Side-chain changes in a minibinder against an Actinomycetota thioesterase domain-containing protein

A strand valine that meets the binder with both its side chain and its backbone is the most distinctive residue of this site. It belongs to a thioesterase domain-containing protein from Actinomycetota, the target of a 63-residue minibinder. All structures and effects described here came from comparing computed models, and none was measured.

Target sequence: MDNTDLSSGLIGMLGIRVVSVDADSCVLSWTTGPEHFQPVGITHGGVFCAAVETAASIAAGAWFGDRGQVVGTSNHTEFLRPVREGTMTATAIPVHRGRSQQLWDVAITDEQGRLVSTGRVRLANLPG

Starting binder: SPPPRLSLRQLIGIGVFVGLNPDDPDSIKQFKALAKANGHDPDEAYREFKAEVERLKREDANQ

The two are predicted to dock like this:
Amino acid sequence: MDNTDLSSGLIGMLGIRVVSVDADSCVLSWTTGPEHFQPVGITHGGVFCAAVETAASIAAGAWFGDRGQVVGTSNHTEFLRPVREGTMTATAIPVHRGRSQQLWDVAITDEQGRLVSTGRVRLANLPG
Amino acid sequence: SPPPRLSLRQLIGIGVFVGLNPDDPDSIKQFKALAKANGHDPDEAYREFKAEVERLKREDANQ
Repeated sequence: MDNTDLSSGLIGMLGIRVVSVDADSCVLSWTTGPEHFQPVGITHGGVFCAAVETAASIAAGAWFGDRGQVVGTSNHTEFLRPVREGTMTATAIPVHRGRSQQLWDVAITDEQGRLVSTGRVRLANLPG
Repeated sequence: SPPPRLSLRQLIGIGVFVGLNPDDPDSIKQFKALAKANGHDPDEAYREFKAEVERLKREDANQ
């Protein structure tokens, strides 16, 4: 039995891994397959939304650092190419990092580097 | 100039946030790679990550 009370839950269930992170970027990866499918048999769009949100949240938190916490306030994710199985890479790059808000773009690419999905996440900086 | 590196505290927080299991070989490998890339000794970083996860488990069990 895994540690559900201390785990991310959704991130772990989806198999999303952190490839790299620093104050200016976050790269995630996961292998999408049958456990990620919607009923027709392609990767559920919600998986991309979760990856977009996660990459942006980690990156925004890393940049804001010891100044406090960061929480997502909107997520706009586009689904550009249907995907069945394969390794996905999500890359978060900053658009705006202000005093009270941040805006991050996330690009999700397949193994051939093709853009599968793209999202933009707005986050609020909560000084601690 | 190179981007600011993350502190060990931040990396441990990320590891907990994404649900890394300190007893799982893939989680261990992932955390050590993130630690090394951010300028920390991977073995020491992993020991501190594992200690923090065990501490959180004990706290949750006492709730």

1. With I14M+K57S in place, the binder was predicted to bind worse than the start, which remained the running best. Binder Ile14 in helix 1 had rested against target Val21 and Ile58, and Lys57 in helix 3 against target Asn3 and Leu6. The mutant could not be placed reliably on the target, and either change could have been responsible.

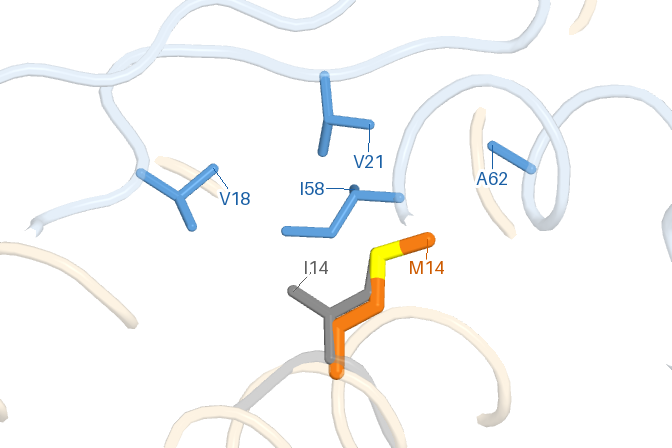
I14M laid onto the earlier pose near target Val21 and Ile58, with the old side chain gray, the new one orange and target residues blue. Here and below, any dashes link polar atoms that lie close in one sampled model; only those that persist from model to model count as bonds in the text.

2. The Q10T change seemed to help predicted binding greatly. In helix 1, binder Gln10 had only grazed target Gly61, Ala62 and Gly65, whereas threonine settled against Ala62. A short, branched side chain probably suited this patch of small residues better than a long, flexible amide. This mutant became the running best.

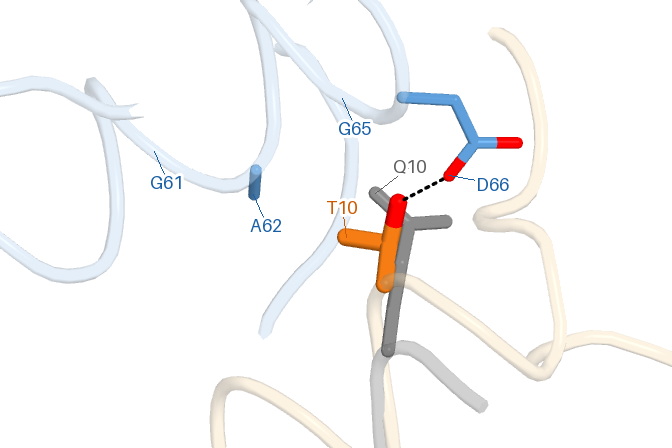
Q10T beside target Gly61, Ala62, Gly65 and Asp66.

3. Here L34S sharply lowered predicted binding and was dropped. Binder Leu34 in helix 2 had covered Val18 and Ser20 on the target strand, and the serine mutant had no dependable pose. A small hydroxyl side chain presumably could not replace that nonpolar cover.

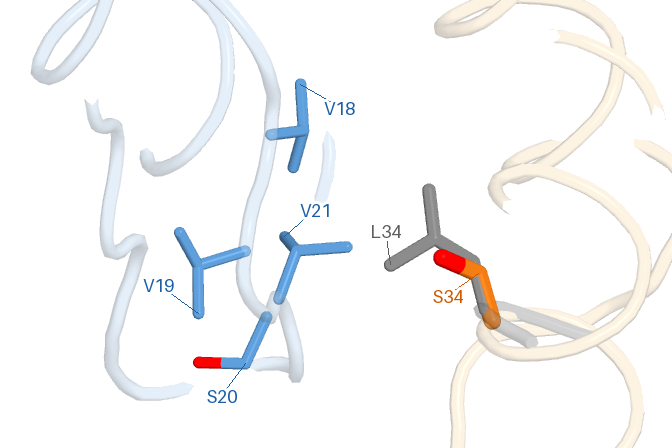
L34S laid onto the earlier pose along target Val18 to Val21.

4. When L6R was applied, contact with the target was predicted to weaken greatly, so leucine stayed. Binder Leu6, in the loop before helix 1, had nestled among target Val21, Asp22, Ala23 and Ala62. Arginine left the placement uncertain, perhaps because this mostly nonpolar niche could not take a long, charged group despite the nearby aspartate.

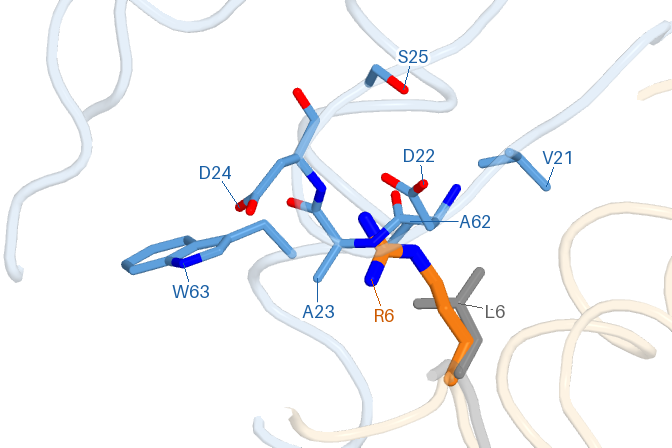
L6R laid onto the earlier pose among target Val21, Asp22, Ala23 and Ala62.

5. With L6G, binding was likewise expected to be far poorer, and the change was discarded. Glycine left no side chain for the same niche, and no convincing complex emerged. This suggested that the space needed filling, although extra loop flexibility may also have cost something.

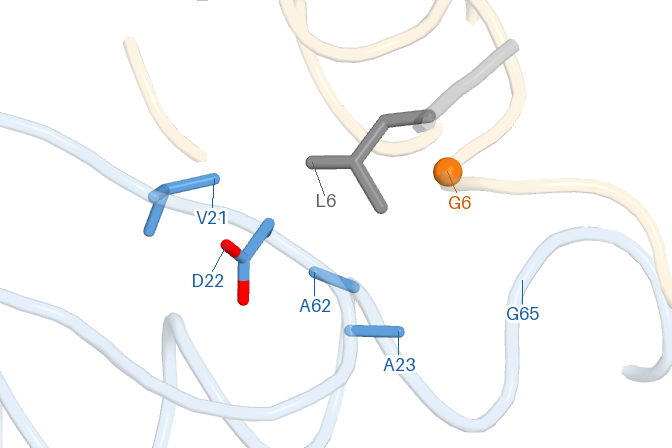
L6G near target Val21, Asp22, Ala23 and Ala62.

6. For S7D, the computed verdict was a badly impaired binder, and serine stayed. Binder Ser7, in the same loop, had brushed target Asp66, while the mutant found no trustworthy position. Repulsion between neighboring carboxylates was a reasonable explanation for so large an effect from so light a contact.

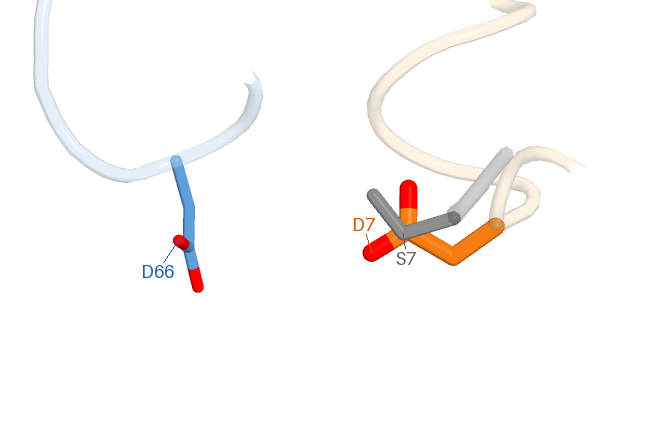
S7D beside target Asp66.

7. Carrying Q30M+N38E, the binder was expected to bind far worse, and neither change was kept. From helix 2, binder Gln30 had leaned on target Arg17 and hydrogen-bonded to the backbone of target Val18, while Asn38 bonded to that of target Val21. The mutant's pose was unresolved. Neither replacement side chain can donate a hydrogen bond as an amide does, which may have loosened the hold on the strand.

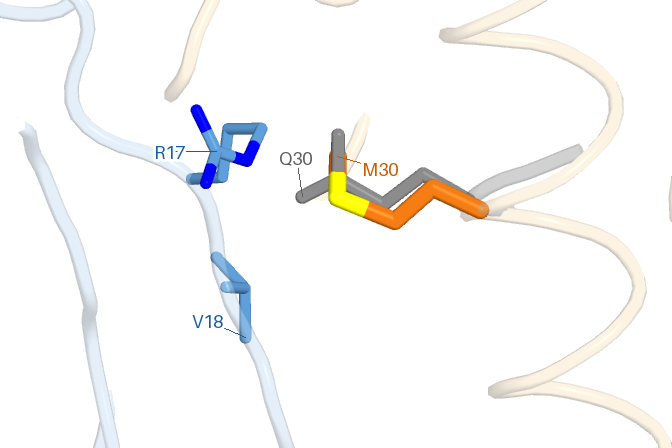
Q30M laid onto the earlier pose by target Arg17 and Val18.

8. The K57R+D60R pair seemed to help predicted binding and joined Q10T in the running best. In helix 3, binder Arg57 lay against target Asp2, as Lys57 had in the preceding best. Arg60 just reached Asp2, where Asp60 had made no lasting contact, while binder Val53 lost its contact with target Leu6. More positive charge near the target's acidic N-terminal stretch may have helped, but neither change was tested alone.

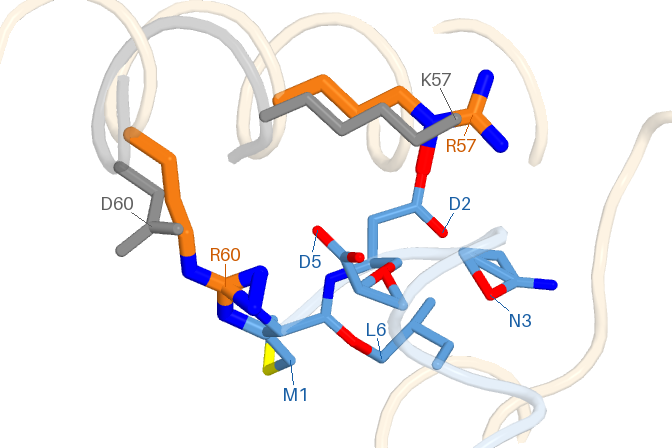
K57R+D60R near target Asp2, Asn3, Asp5 and Leu6.

9. Here N21D kept predicted binding about steady and was not adopted. Neither residue at this binder loop position touched the target consistently in this comparison. A hydrogen bond from binder Thr10 to target Asp66 disappeared, apparently at little cost.

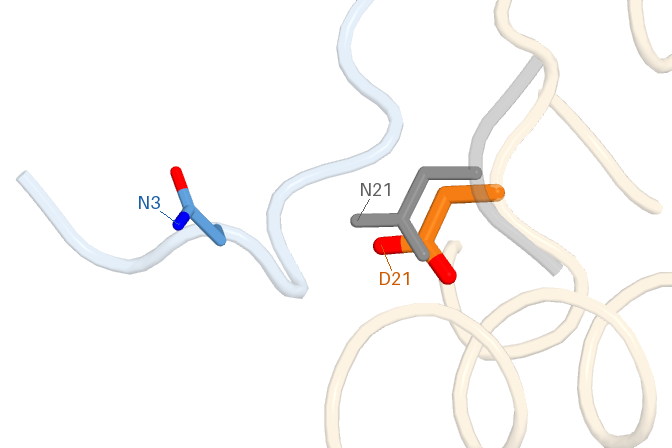
N21D near target Asn3.

10. When D26W was applied, modelled binding weakened, so aspartate stayed. Binder Asp26 in helix 2 had only skimmed target Arg17. Tryptophan lay against that arginine, but binder Gln30 lost its own contact there. The ring may have displaced a useful neighbor while also removing a favorable negative charge.

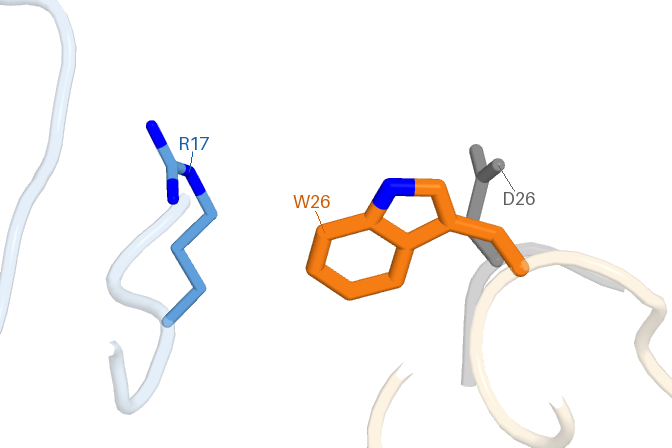
D26W beside target Arg17.

11. With P4N, binding was expected to be better, and the change entered the running best. Binder Asn4, in the N-terminal loop, kept proline's backbone-to-backbone hydrogen bond and packing with target Ala23, but no longer rested on target Asp24. These contacts did not explain the gain.

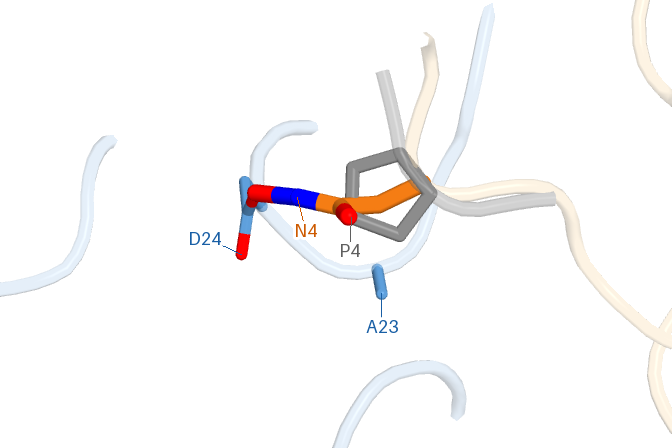
P4N beside target Ala23 and Asp24.

12. For Q30M alone, the computed verdict was an impaired binder, and glutamine stayed. Methionine lay against target Arg17 and Val18 but gave up the hydrogen bond to the latter's backbone, and the added packing apparently did not compensate. The drop was smaller than with Q30M+N38E, hinting that N38E had also hurt, though the backgrounds differed.

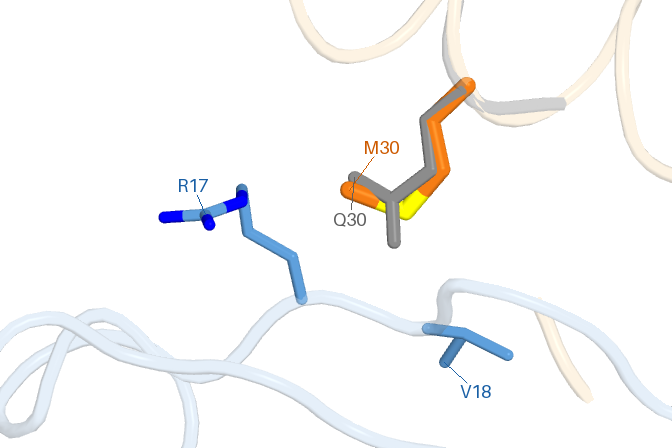
Q30M beside target Arg17 and Val18.

13. With L34R in place, the binder was predicted to bind far worse, so leucine was retained. Its packing over target Val18 and Ser20 gave way to an uncertain pose. Since small serine and large arginine both fared badly, nonpolar character probably mattered here.

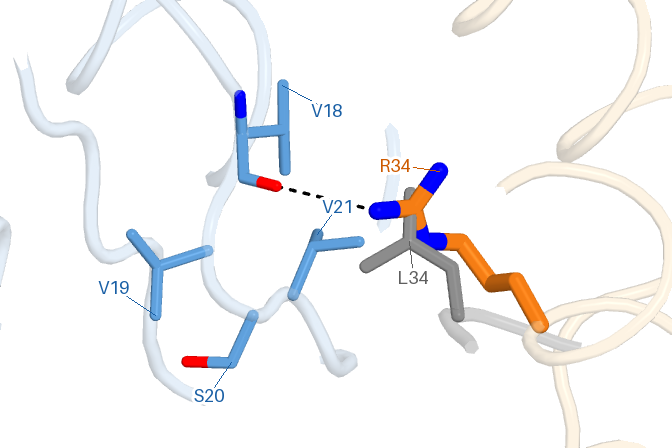
L34R along target Val18, Val19, Ser20 and Val21.

14. The N4Q+T10Y pair seemed to hurt predicted binding severely and was dropped. Binder Asn4 had held target Ala23 and Thr10 had sat against target Ala62, but the mutant could not be positioned with confidence. Tyrosine may have been too bulky for threonine's spot, although its effect was not separated from that of N4Q.

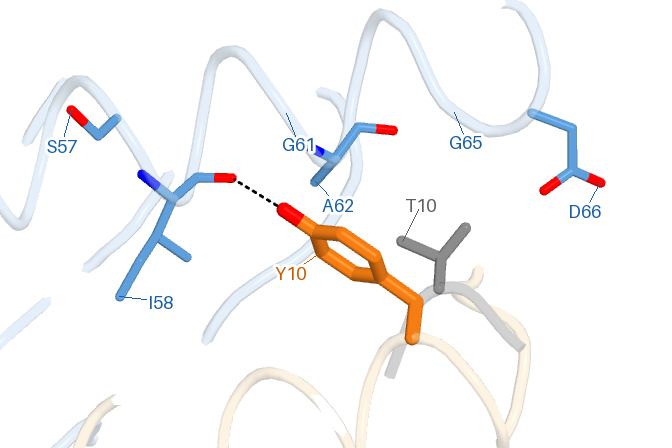
T10Y near target Ile58, Gly61, Ala62 and Gly65.

15. Here I14Y lowered predicted binding steeply, and isoleucine stayed. Binder Ile14 had bridged Val21 on the target strand and Ile58 on the target helix, whereas tyrosine yielded no reliable arrangement. A large ring with a polar tip probably fitted that space poorly. The earlier methionine mutant was consistent with a shape preference, without proving one.

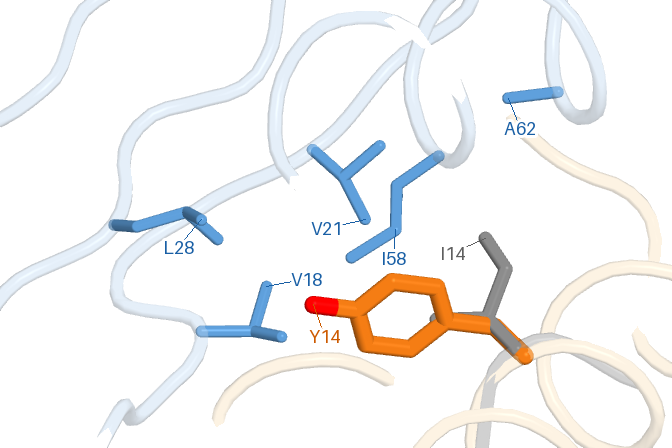
I14Y laid onto the earlier pose among target Val18, Val21, Leu28, Ile58 and Ala62.

16. When L6M+R9E was applied, contact was predicted to weaken greatly, and the pair was discarded. Binder Leu6 had filled its niche by target Val21 and Ala62, and Arg9 in helix 1 had formed a salt bridge with target Asp66. No credible pose remained. Charge reversal facing Asp66 was a likely cause, echoing S7D, but methionine could have contributed.

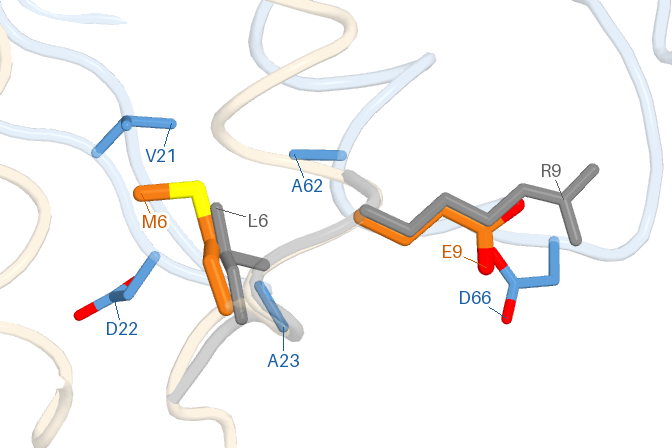
L6M+R9E laid onto the earlier pose near target Val21, Ala23, Ala62 and Asp66.

17. With D24S, binding was expected to be comparable, and the running best stood. Neither aspartate nor serine at this binder loop position made a persistent target contact, so removing the charge presumably had little to disturb.

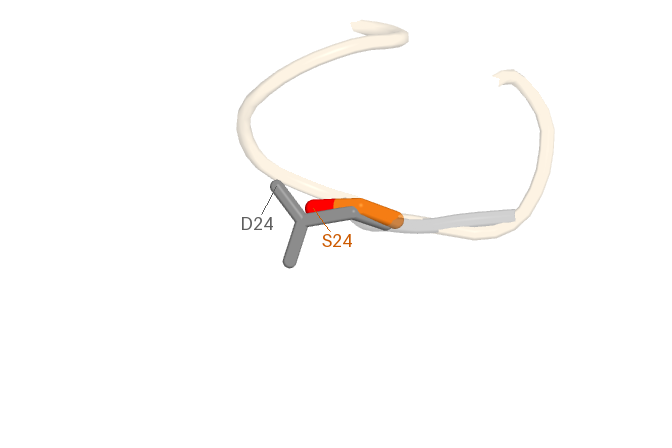
D24S, with no target residue close enough to be drawn.

18. For G15A, the computed verdict was a roughly equivalent binder, and glycine stayed. Although next to binder Ile14 in helix 1, neither residue engaged the target steadily. Alanine generally favors helices more than glycine does, but no benefit showed here.

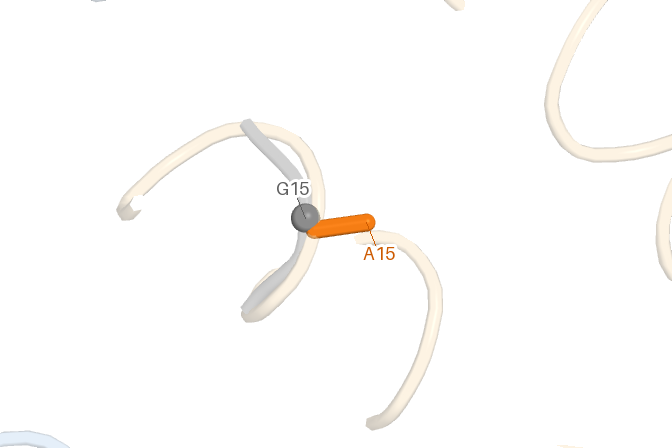
G15A, with no target residue near enough to appear.

19. With N4W in place, the binder was predicted to bind worse, so asparagine stayed. Tryptophan preserved the backbone hydrogen bond with target Ala23 but shifted its packing from that alanine to target Asp22. A large aromatic group may have been a poor partner for this acidic edge.

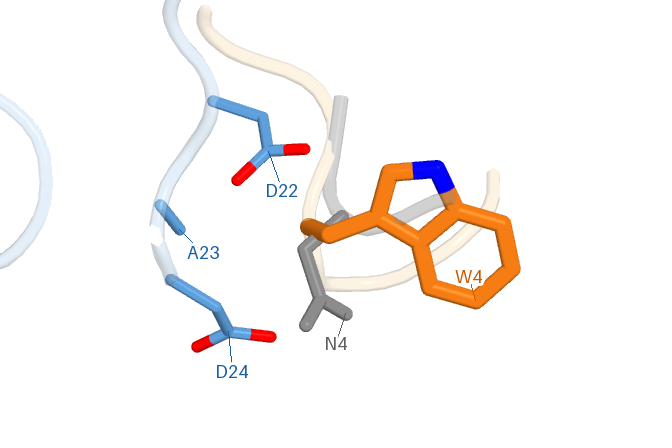
N4W beside target Asp22, Ala23 and Asp24.

The best design overall was mutant 11, carrying P4N+Q10T+K57R+D60R. It was predicted to bind far better than the start, with a confidently modelled interface.

Final binder: SPPNRLSLRTLIGIGVFVGLNPDDPDSIKQFKALAKANGHDPDEAYREFKAEVERLRRERANQ

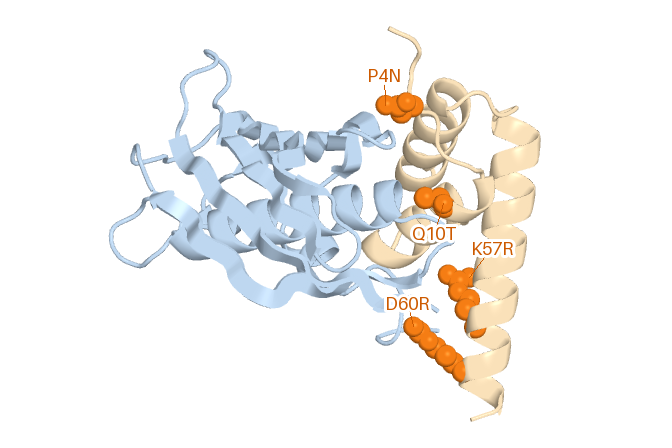
The final complex, with the target pale blue, the binder pale orange and the side chains that differ from the start as orange spheres.

For this target, the predictions favored a nonpolar core of well-fitted side chains. Binder Leu6 filled the niche formed by target Val21 to Ala23 and Ala62, Ile14 spanned target Val21 and Ile58, and Leu34 covered target Val18 and Ser20. Compact threonine was preferred at binder position 10, against target Ala62. Binder Phe17 and Val18 extended the core over target Ile11 and Ile58, though neither was varied.

Around that core, the models favored amides at binder positions 30 and 38 for hydrogen bonds to the target strand's backbone, with the clearer evidence for Gln30. At binder position 4, whose backbone paired with target Ala23, asparagine ranked above proline and tryptophan. Positive charge seemed to suit binder position 9, opposite target Asp66, and positions 57 and 60, taken together, near the target's N-terminus. In the final model, binder Arg60 rested on target Leu6, and binder Asn21 hydrogen-bonded to target Asp5, although N21D had made little difference earlier.

The predictions argued against acidic side chains near target Asp66, tiny or charged replacements for binder Leu6 and Leu34, and large aromatics at binder positions 4, 14, 26 and possibly 10. The modest changes at binder positions 15 and 24, which lacked steady target contact, left predicted binding about the same.